# Binding a YdhG-like domain: one minibinder, mutation by mutation

The target is a bacterial YdhG-like domain-containing protein, and the sequence shown may be only one domain of it. The binder is a 73-residue minibinder. Nothing here is measured in a laboratory: the structures are computed, and each effect is called from how favorably a structure prediction model rates the interface.

Target sequence: MKTYDSISAYIEACPAEHRTLLEQLRAIIQKNVPTAQETISYGIPTFKLRGNLIHFGLAKKHIGLYPGAAAVEAFKEALGAYKTSKGAIQLPLEEELPIGLIEDILRFSVAAQTKSA

Starting binder sequence: SLYVRREVRKRMDRFLAIMYGPMEVQRANAAELQALVDEAQAIYEANKSTDKEANDMIAIMKFRLQVFKEANQ

Modelled complex:
């Protein structure tokens, strides 16, 4: 399995048919958290603010989105249509991104980091 | 806690070391990849942890293991 120097390098290595969706997700995060640093952590796209804010990666049939367990629990009802686990959300590749929901999750996660003790 | 985070990170580091290697090495260590995930989860649960970074590492190890299994079917 290949390591990547950047989110751009990761996306370029993905199948062409999924690159637009991945770039859309990247753009949503960039727009909502413009001060976050893009990086690769644990082999996947990562945005860092004070710590790791959110990760995402491509699987065979979905994008895995990793905003953390607190975020998944806080948005449990709104995420009812999605497969979720502790800290993870599966975003099907055949569906449009739930832009508003992702934005709400990002605001939640940013607030949690800026309120850190 | 720092204990849980440290123990999970040790397992993530070993997991990534295997995954950084060539596919032949990854296949030879497939059982260890699964064991690292299971051990990290067990440590997290046994300590009733709420550590964000530890949970993130476990979730991501599970994700990468899923992708590995899909590639080797």
């Amino acid at each position: 399995m290949k390591t990547y120097d950047s989110i751009s390098a990761y996306i370029e290595a993905c199948p062409a048919e999924h690159r637009t969706l991945l770039e859309q997700l990247r753009a949503i995060i960039q727009k909502n958290v413009p001060t976050a640093q893009e990086t690769i952590s644990y082999g996947i796209p990562t945005f860092k603010l004070r710590g790791n804010l959110i990760h995402f990666g491509l699987a065979k049939k979905h994008i895995g989105l990793y905003p953390g367990a607190a975020a998944v629990e806080a948005f449990k009802e709104a995420l009812g249509a999605y497969k979720t686990s502790k800290g993870a959300i599966q975003l099907p590749l055949e569906e449009e991104l739930p832009i508003g929901l992702i934005e709400d999750i990002l605001r939640f996660s940013v607030a949690a980091q800026t309120k850190s003790a | 806690s720092l204990y849980v985070r440290r123990e999970v990170r040790k397992r993530m580091d070993r997991f990534l070391a295997i995954m950084y290697g060539p596919m032949e090495v990854q296949r030879a260590n497939a059982a260890e990849l699964q064991a690292l995930v299971d051990e990290a989860q067990a440590i997290y649960e046994a300590n009733k942890s709420t550590d964000k970074e530890a949970n993130d590492m476990i979730a991501i190890m599970k994700f990468r293991l899923q992708v590995f299994k899909e590639a080797n079917q």

The site on the target is mostly loops and strands. Y42 stands at its center, with I44, H55, G57, L58, H62, G64 and Y66 forming a largely strand-borne surface beside it. Two lysines, K60 and K86, lie in loops, and M1 and T3 belong to the flexible-looking start of the chain.

The starting binder meets this site mainly with helices 1 and 3. On helix 1, M12 and L16 rest against Y42, and Y20 sits on T3. On helix 3, M57, A59, I60, F63 and V67 make the mostly nonpolar contacts, with I60 and F63 touching the most target residues. K52, R64 and E70 hydrogen-bond to the target's backbone at N52, Y42 and K60, and N55 lies against K86.

Each design below changes the reference, meaning the best design so far. At first, that is the starting binder.

## E70→Y

This mutation replaces a negatively charged residue on the binder's helix 3 with a large aromatic one. Does E70→Y weaken binding?

Result: Yes, it is predicted to, by a plain margin, so the reference stays as it is.

In the reference, E70 lies against the target's K60 and hydrogen-bonds to that residue's backbone. Y70 is not placed with any certainty, so no replacement contact can be read. A likely reason is charge: glutamate is negative and suits a lysine, while tyrosine is neutral.

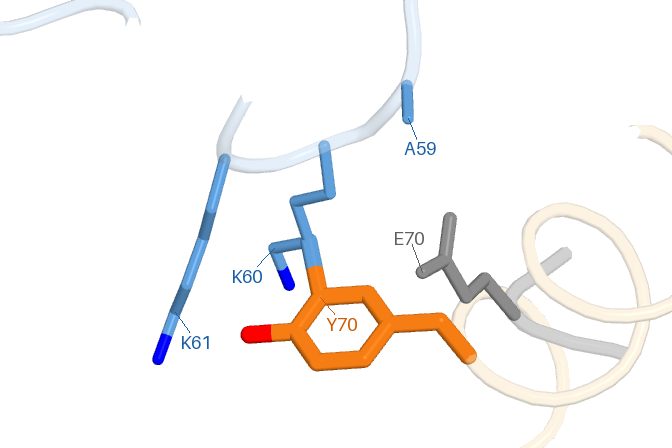
Close-up of E70→Y with the target's A59, K60 and K61; the old side chain is gray, the new one orange and the target blue. Here and below, any dashes link polar atoms that lie close in one sampled model; the text follows the consensus of the predictions, so the two can differ.

## L16→Y

Here a nonpolar leucine on the binder's helix 1 becomes a tyrosine, which is larger and carries a hydroxyl group. Does L16→Y help or hurt?

Result: It hurts, with a large predicted loss. The reference is unchanged.

L16 rests against the target's Y42, a contact it shares with M12 on the same helix. The model cannot settle on a position for Y16, so the old contact has no dependable successor. Size may be the problem: leucine is compact, and the bulkier tyrosine may not fit where it sat.

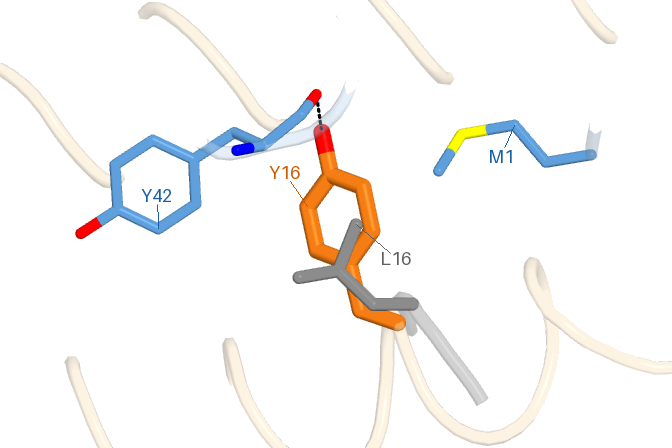
Close-up of L16→Y with the target's M1 and Y42.

## E70→W

The mutation returns to position 70 on helix 3, this time putting in tryptophan, the largest side chain. Would you expect E70→W to loosen this binder's hold on the target?

Result: Yes, it is expected to loosen it, and by a large margin. The starting binder remains the reference.

As with tyrosine, the model gives W70 no dependable position, and E70's contact and backbone hydrogen bond at the target's K60 are not seen to be replaced. The same inference fits both aromatics: each removes the negative charge that sits beside a lysine.

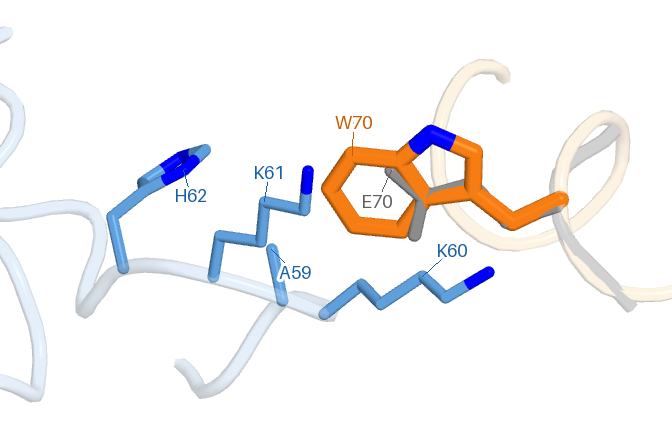
Close-up of E70→W, the variant laid onto the earlier design's pose, with the target's A59, K60, K61 and H62.

## G21→Q

G21 lies in the loop that follows the binder's helix 1. Glutamine gives this position a polar side chain where glycine has none. Does G21→Q weaken binding?

Result: No, it is predicted to strengthen it, and by a large margin. The design with Q21 becomes the reference.

The local contacts say little about why. Both G21 and Q21 only graze the target's M1. The visible gain is elsewhere: the binder's Y44, on helix 2, now hydrogen-bonds to the target's K86. Whether that bond accounts for the improvement cannot be told from this design alone.

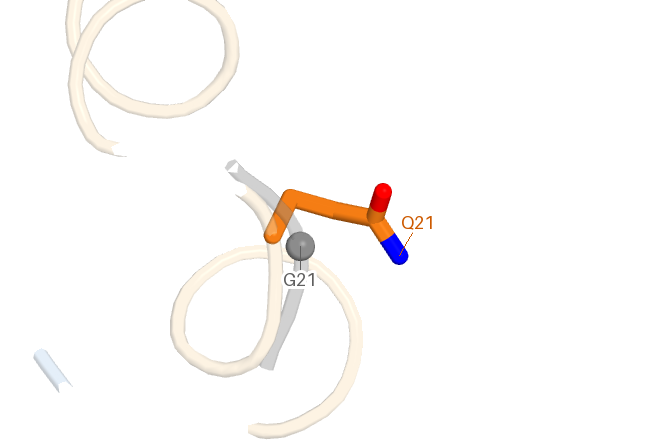
Close-up of G21→Q, with no target residue close enough to be drawn.

## F63→L

F63 sits on helix 3. Leucine keeps the position nonpolar but is smaller and lacks the aromatic ring. Does F63→L help or hurt?

Result: It hurts, and the predicted loss is large. The reference keeps F63.

In the reference, F63 touches the target's G57, L58, A59, G64 and Y66, the widest set of contacts made by any one binder residue. L63 has no confidently predicted position. The likely lesson is that being nonpolar is not enough here, and that the size and aromatic character of phenylalanine matter.

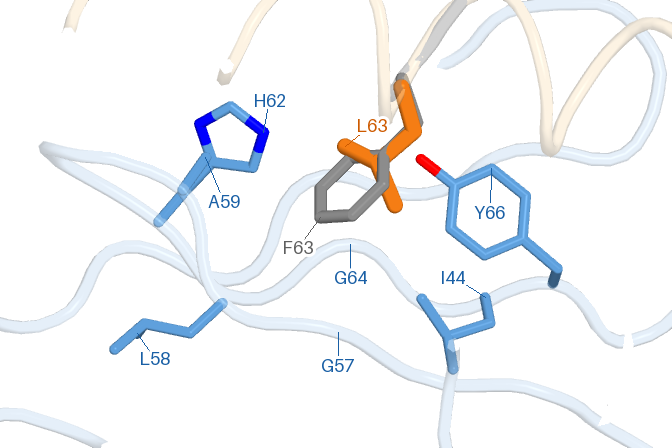
Close-up of F63→L, the variant laid onto the earlier design's pose, with the target's I44, G57, L58, A59, H62, G64 and Y66.

## Y20→L

Y20 is on helix 1, close to the loop. Leucine removes both the ring and the hydroxyl group. Would you expect Y20→L to loosen this binder's hold on the target?

Result: Yes, it is predicted to loosen it, by a plain margin. Y20 stays in the reference.

Y20 lies against the target's T3, whereas L20 leaves T3 and lies against M1 instead. One contact replaces another, so the count alone does not explain the loss. Polarity may: threonine is polar, and leucine offers it nothing but a nonpolar surface.

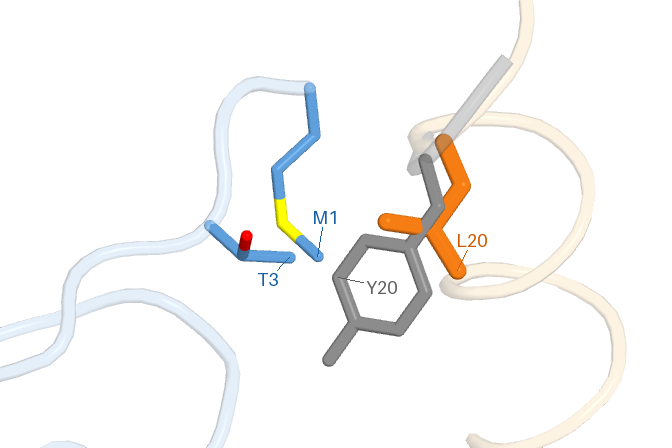
Close-up of Y20→L with the target's M1 and T3.

## F63→D

Position 63 on helix 3 now receives aspartate, which is small and negatively charged. Does F63→D weaken binding?

Result: Yes, and the model predicts a large loss. The reference does not change.

D63 is far from idle. It hydrogen-bonds to the target's H62, Y66 and Q90 and still touches Y66. Yet the contacts with G57, L58, A59 and G64 are gone, and the binder shifts on the target. The binder's D56 and A59 pick up H55 and G87, while Y20 loses T3, and Y44 and N55 lose K86. It seems that polar bonds do not make up for a large nonpolar side chain here, which agrees with the leucine result.

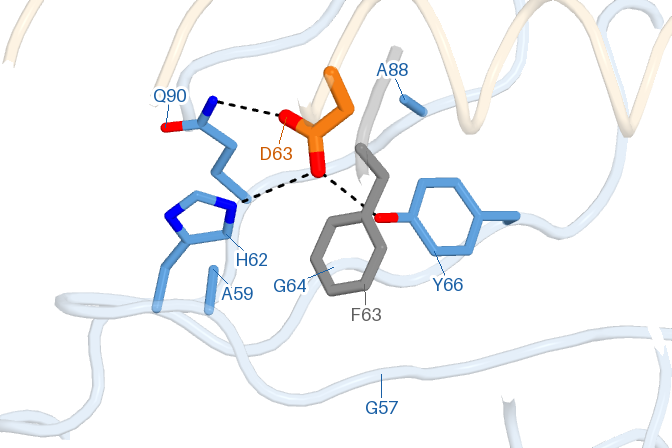
Close-up of F63→D with the target's G57, A59, H62, G64, Y66, A88 and Q90.

## D56→N

D56 is on helix 3. Asparagine is almost the same size but carries no charge. Does D56→N help or hurt?

Result: It hurts, with a large predicted loss, and D56 is retained.

The contacts point the other way. D56 only grazes the target's H55 and G68, while N56 hydrogen-bonds to H55. An added bond therefore comes with a much poorer prediction, and the contacts do not explain it. Since size barely changes, the lost negative charge is the natural suspect, though no more than that.

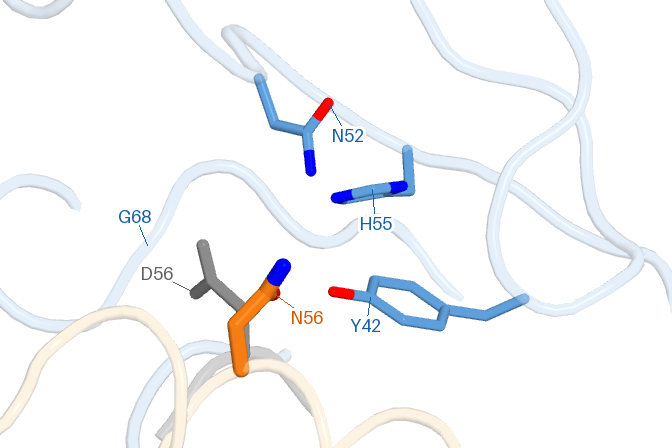
Close-up of D56→N with the target's Y42, N52, H55 and G68.

## Q26→W

Q26 lies on helix 2, at the edge of the interface. The mutation trades a polar side chain for a large aromatic one. Would you expect Q26→W to loosen this binder's hold on the target?

Result: Yes, the hold is predicted to loosen, by a plain margin. The reference still carries Q26.

Both Q26 and W26 make only slight contact with the target's M1, so the extra bulk wins no real foothold. Elsewhere, the binder's F63 loses its contact with G64. That is a small change, and the contacts leave the result largely unexplained.

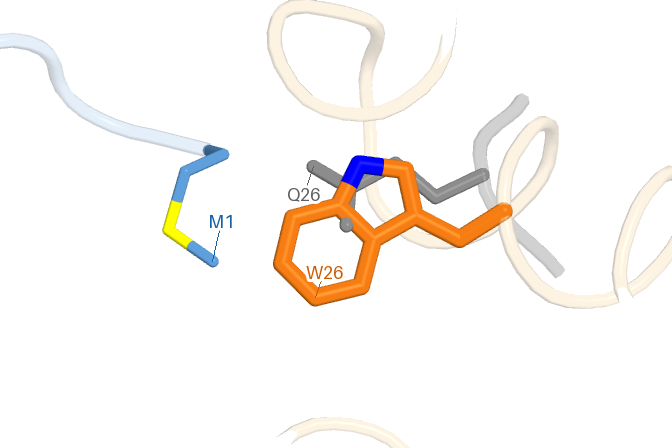
Close-up of Q26→W with the target's M1.

## M12→I

M12 is on helix 1. Isoleucine is also nonpolar, but it is shorter and branched where methionine is long and flexible. Does M12→I weaken binding?

Result: Yes, a plain weakening is predicted, and the reference is left alone.

M12 and I12 both lie against the target's Y42, and no other contact changes. The contact list thus cannot account for the loss. Shape is a reasonable guess: a long, flexible side chain may settle against a tyrosine ring better than a short, branched one.

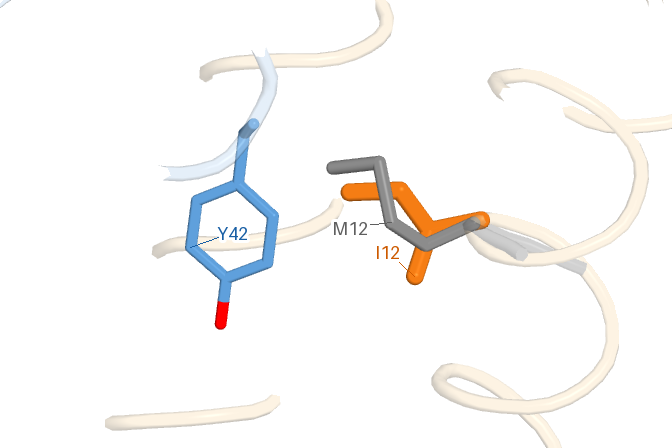
Close-up of M12→I with the target's Y42.

## N55→I

N55, on helix 3, is small and polar. Isoleucine is nonpolar and somewhat bulkier. Does N55→I help or hurt?

Result: It hurts, by a plain margin in the prediction. N55 remains.

N55 touches the target's K86 and also hydrogen-bonds to its backbone. I55 keeps the touch but loses the bond, as expected of a side chain with no polar group. The binder's Y44 loses its own hydrogen bond to K86 as well, so two polar links to one lysine vanish together.

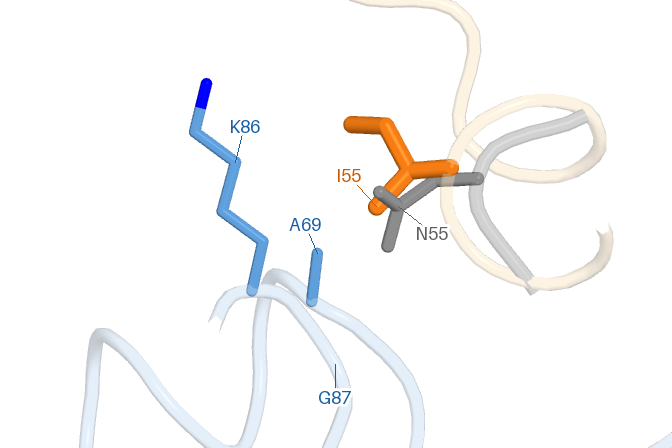
Close-up of N55→I with the target's A69, K86 and G87.

## Q66→S

Q66 is on helix 3. Serine is polar too, but much shorter. Would you expect Q66→S to loosen this binder's hold on the target?

Result: Yes, it is expected to loosen it considerably. The reference keeps Q66.

Q66 only brushes the target's H62, and S66 makes no lasting contact at all, probably because it is too short. Other changes accompany this. Y44 loses its bond to K86 and F63 its contact with G64, while Q21 gains a backbone-to-backbone hydrogen bond with M1. So slight a contact hardly seems enough to explain so large a loss.

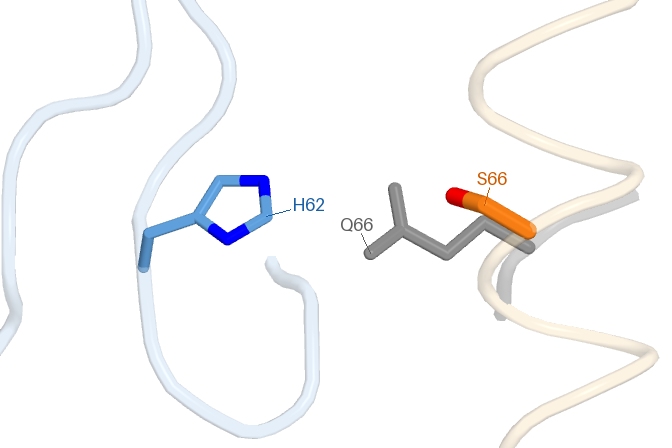
Close-up of Q66→S with the target's H62.

## E70→A

Position 70 comes up again, now with alanine, which is small and uncharged. Does E70→A weaken binding?

Result: Yes, by a large predicted margin, and E70 stays in place.

A70 makes no steady contact with the target, so both the touch on K60 and the hydrogen bond to its backbone are lost. Y44's bond to K86 goes too. Alanine adds no bulk, so crowding cannot be the whole story at this position. What tyrosine, tryptophan and alanine share is the absence of glutamate's charge.

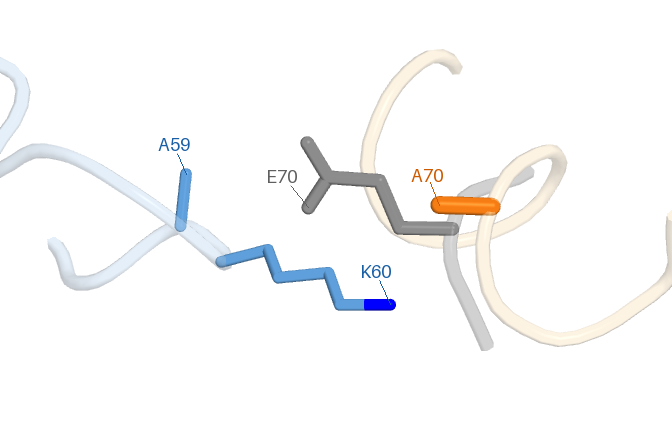
Close-up of E70→A with the target's A59 and K60.

## Y20→E

At position 20 on helix 1, glutamate takes the place of tyrosine, exchanging a ring for a flexible, negatively charged chain. Does Y20→E help or hurt?

Result: It helps, by a plain predicted margin. The reference now carries both Q21 and E20.

E20 lies against the target's T3, just as Y20 does, and no other contact changes. The contacts therefore do not show where the gain comes from. Set beside the leucine design, which leaves T3, this one suggests that a polar side chain suits the spot.

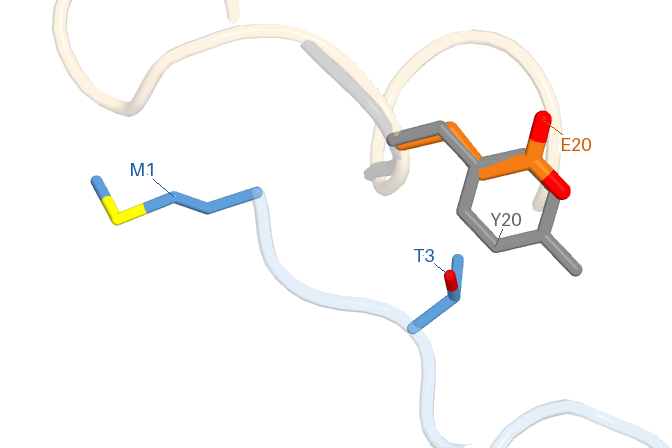
Close-up of Y20→E with the target's M1 and T3.

## P22→V

P22 sits in the loop after helix 1 and has no steady contact with the target. Valine is similar in size but lacks proline's rigid ring. Would you expect P22→V to loosen this binder's hold on the target?

Result: Yes, the model expects a much looser hold. P22 stays.

V22 makes no steady contact either, so the effect is indirect. M12 and L16 lose the target's Y42, and E20 loses T3, while the binder's M19 and M23 move onto Y42 instead. Proline's rigidity probably helps to hold helix 1 in its place.

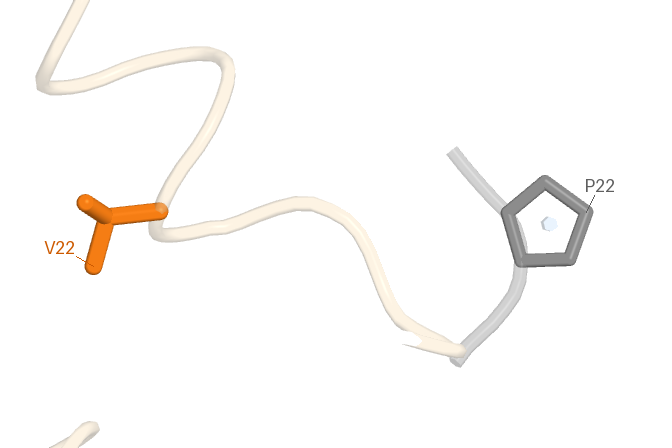
Close-up of P22→V, the old binder laid onto the new pose, with no target residue close enough to be drawn.

## Q41→E

Q41 is on helix 2, away from the target. Glutamate has nearly the same size but adds a negative charge. Does Q41→E weaken binding?

Result: No, predicted binding looks about the same. With no gain to keep, the reference retains Q41.

Neither side chain makes steady contact with the target. Y44 does lose its hydrogen bond to K86, yet the prediction hardly moves. That is instructive, because it suggests this bond is not decisive by itself, and it cautions against crediting the bond for the gain seen with Q21.

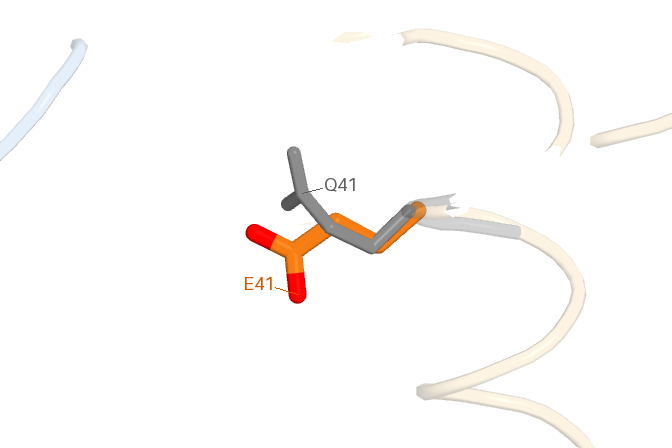
Close-up of Q41→E, with no target residue close enough to be drawn.

## M12→W

Position 12 on helix 1 now takes tryptophan, far bulkier than methionine. Does M12→W help or hurt?

Result: It hurts, with a large loss predicted, and M12 is kept.

W12 still lies against the target's Y42, but its neighbor L16 no longer does. At K86, Y44 and N55 both lose their hydrogen bonds. The large ring probably crowds L16 out. Together with isoleucine, this suggests that touching Y42 is not sufficient, and that methionine's slim, flexible shape matters.

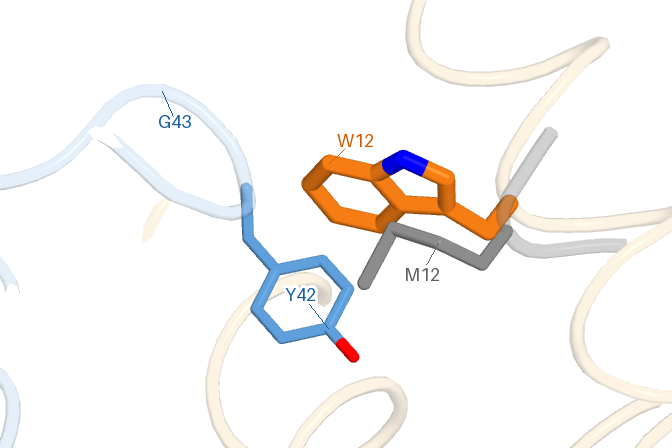
Close-up of M12→W with the target's Y42 and G43.

## N55→Y

Position 55 on helix 3 receives tyrosine, which is much larger than asparagine but can still form hydrogen bonds. Would you expect N55→Y to loosen this binder's hold on the target?

Result: Yes, it is predicted to loosen it by a large margin. The reference keeps N55.

Y55 retains the contact with K86 and the hydrogen bond to its backbone, and it adds a contact with A69. The costs lie elsewhere: I60 loses the target's Y66, F63 loses G64, and Y44 loses its bond to K86. Bulk is the likely culprit, since both replacements tried here are larger than asparagine.

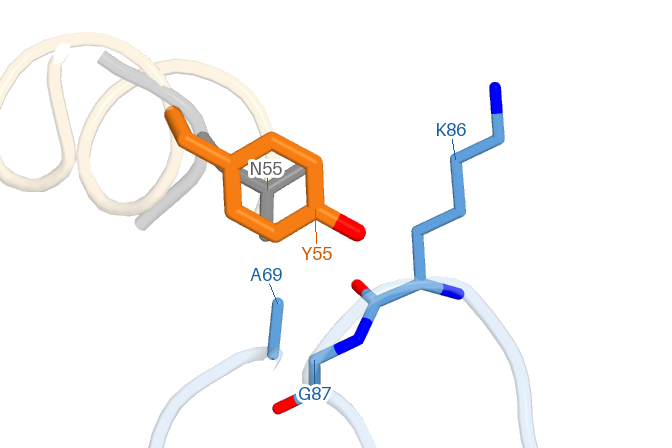
Close-up of N55→Y with the target's A69, K86 and G87.

## The best design

The best design carries two mutations, G21→Q and Y20→E, and is predicted to bind far better than the starting binder. Its interface is modelled with confidence, but whether it binds in reality is unknown.

Final binder sequence: SLYVRREVRKRMDRFLAIMEQPMEVQRANAAELQALVDEAQAIYEANKSTDKEANDMIAIMKFRLQVFKEANQ

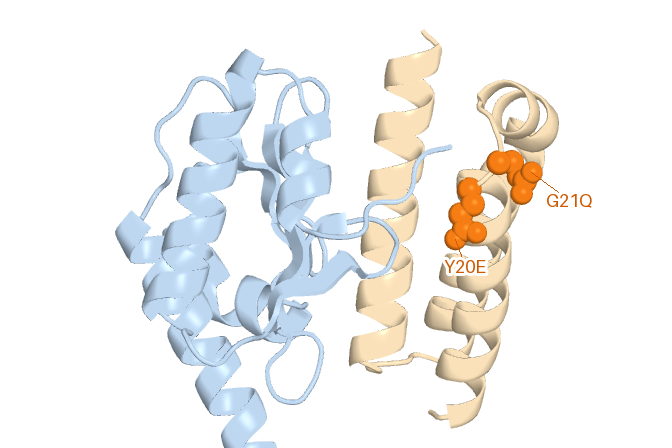
The whole final complex, with the target pale blue, the binder pale orange and the side chains that differ from the start shown as orange spheres.

## What this target wants from a binder

The predictions favor a large aromatic side chain at position 63, facing the target's G57, L58, A59, G64 and Y66. Neither a smaller nonpolar residue nor a charged one holds up there. Against Y42, they favor slim nonpolar side chains: methionine at 12 and leucine at 16. Bulky aromatics do badly at both positions, and branched isoleucine is also worse at 12.

Near the lysines, polar groups do best. Glutamate at 70 suits K60, and all three uncharged replacements lose ground. At K86, a small polar asparagine at 55 is favored over isoleucine or tyrosine. Aspartate at 56, by H55, is also worth keeping, though the contacts do not say why.

Around M1 and T3, the predictions favor glutamate at 20 and glutamine at 21, for reasons that remain partly open. They speak against leucine at 20 and tryptophan at 26. P22 deserves to be left alone although it touches nothing, and Q66 although it touches little.

Above all, the predictions advise against judging a mutation by its new contacts alone. D63, N56 and Y55 all make hydrogen bonds to the target, and all are predicted to be far worse than what they replace.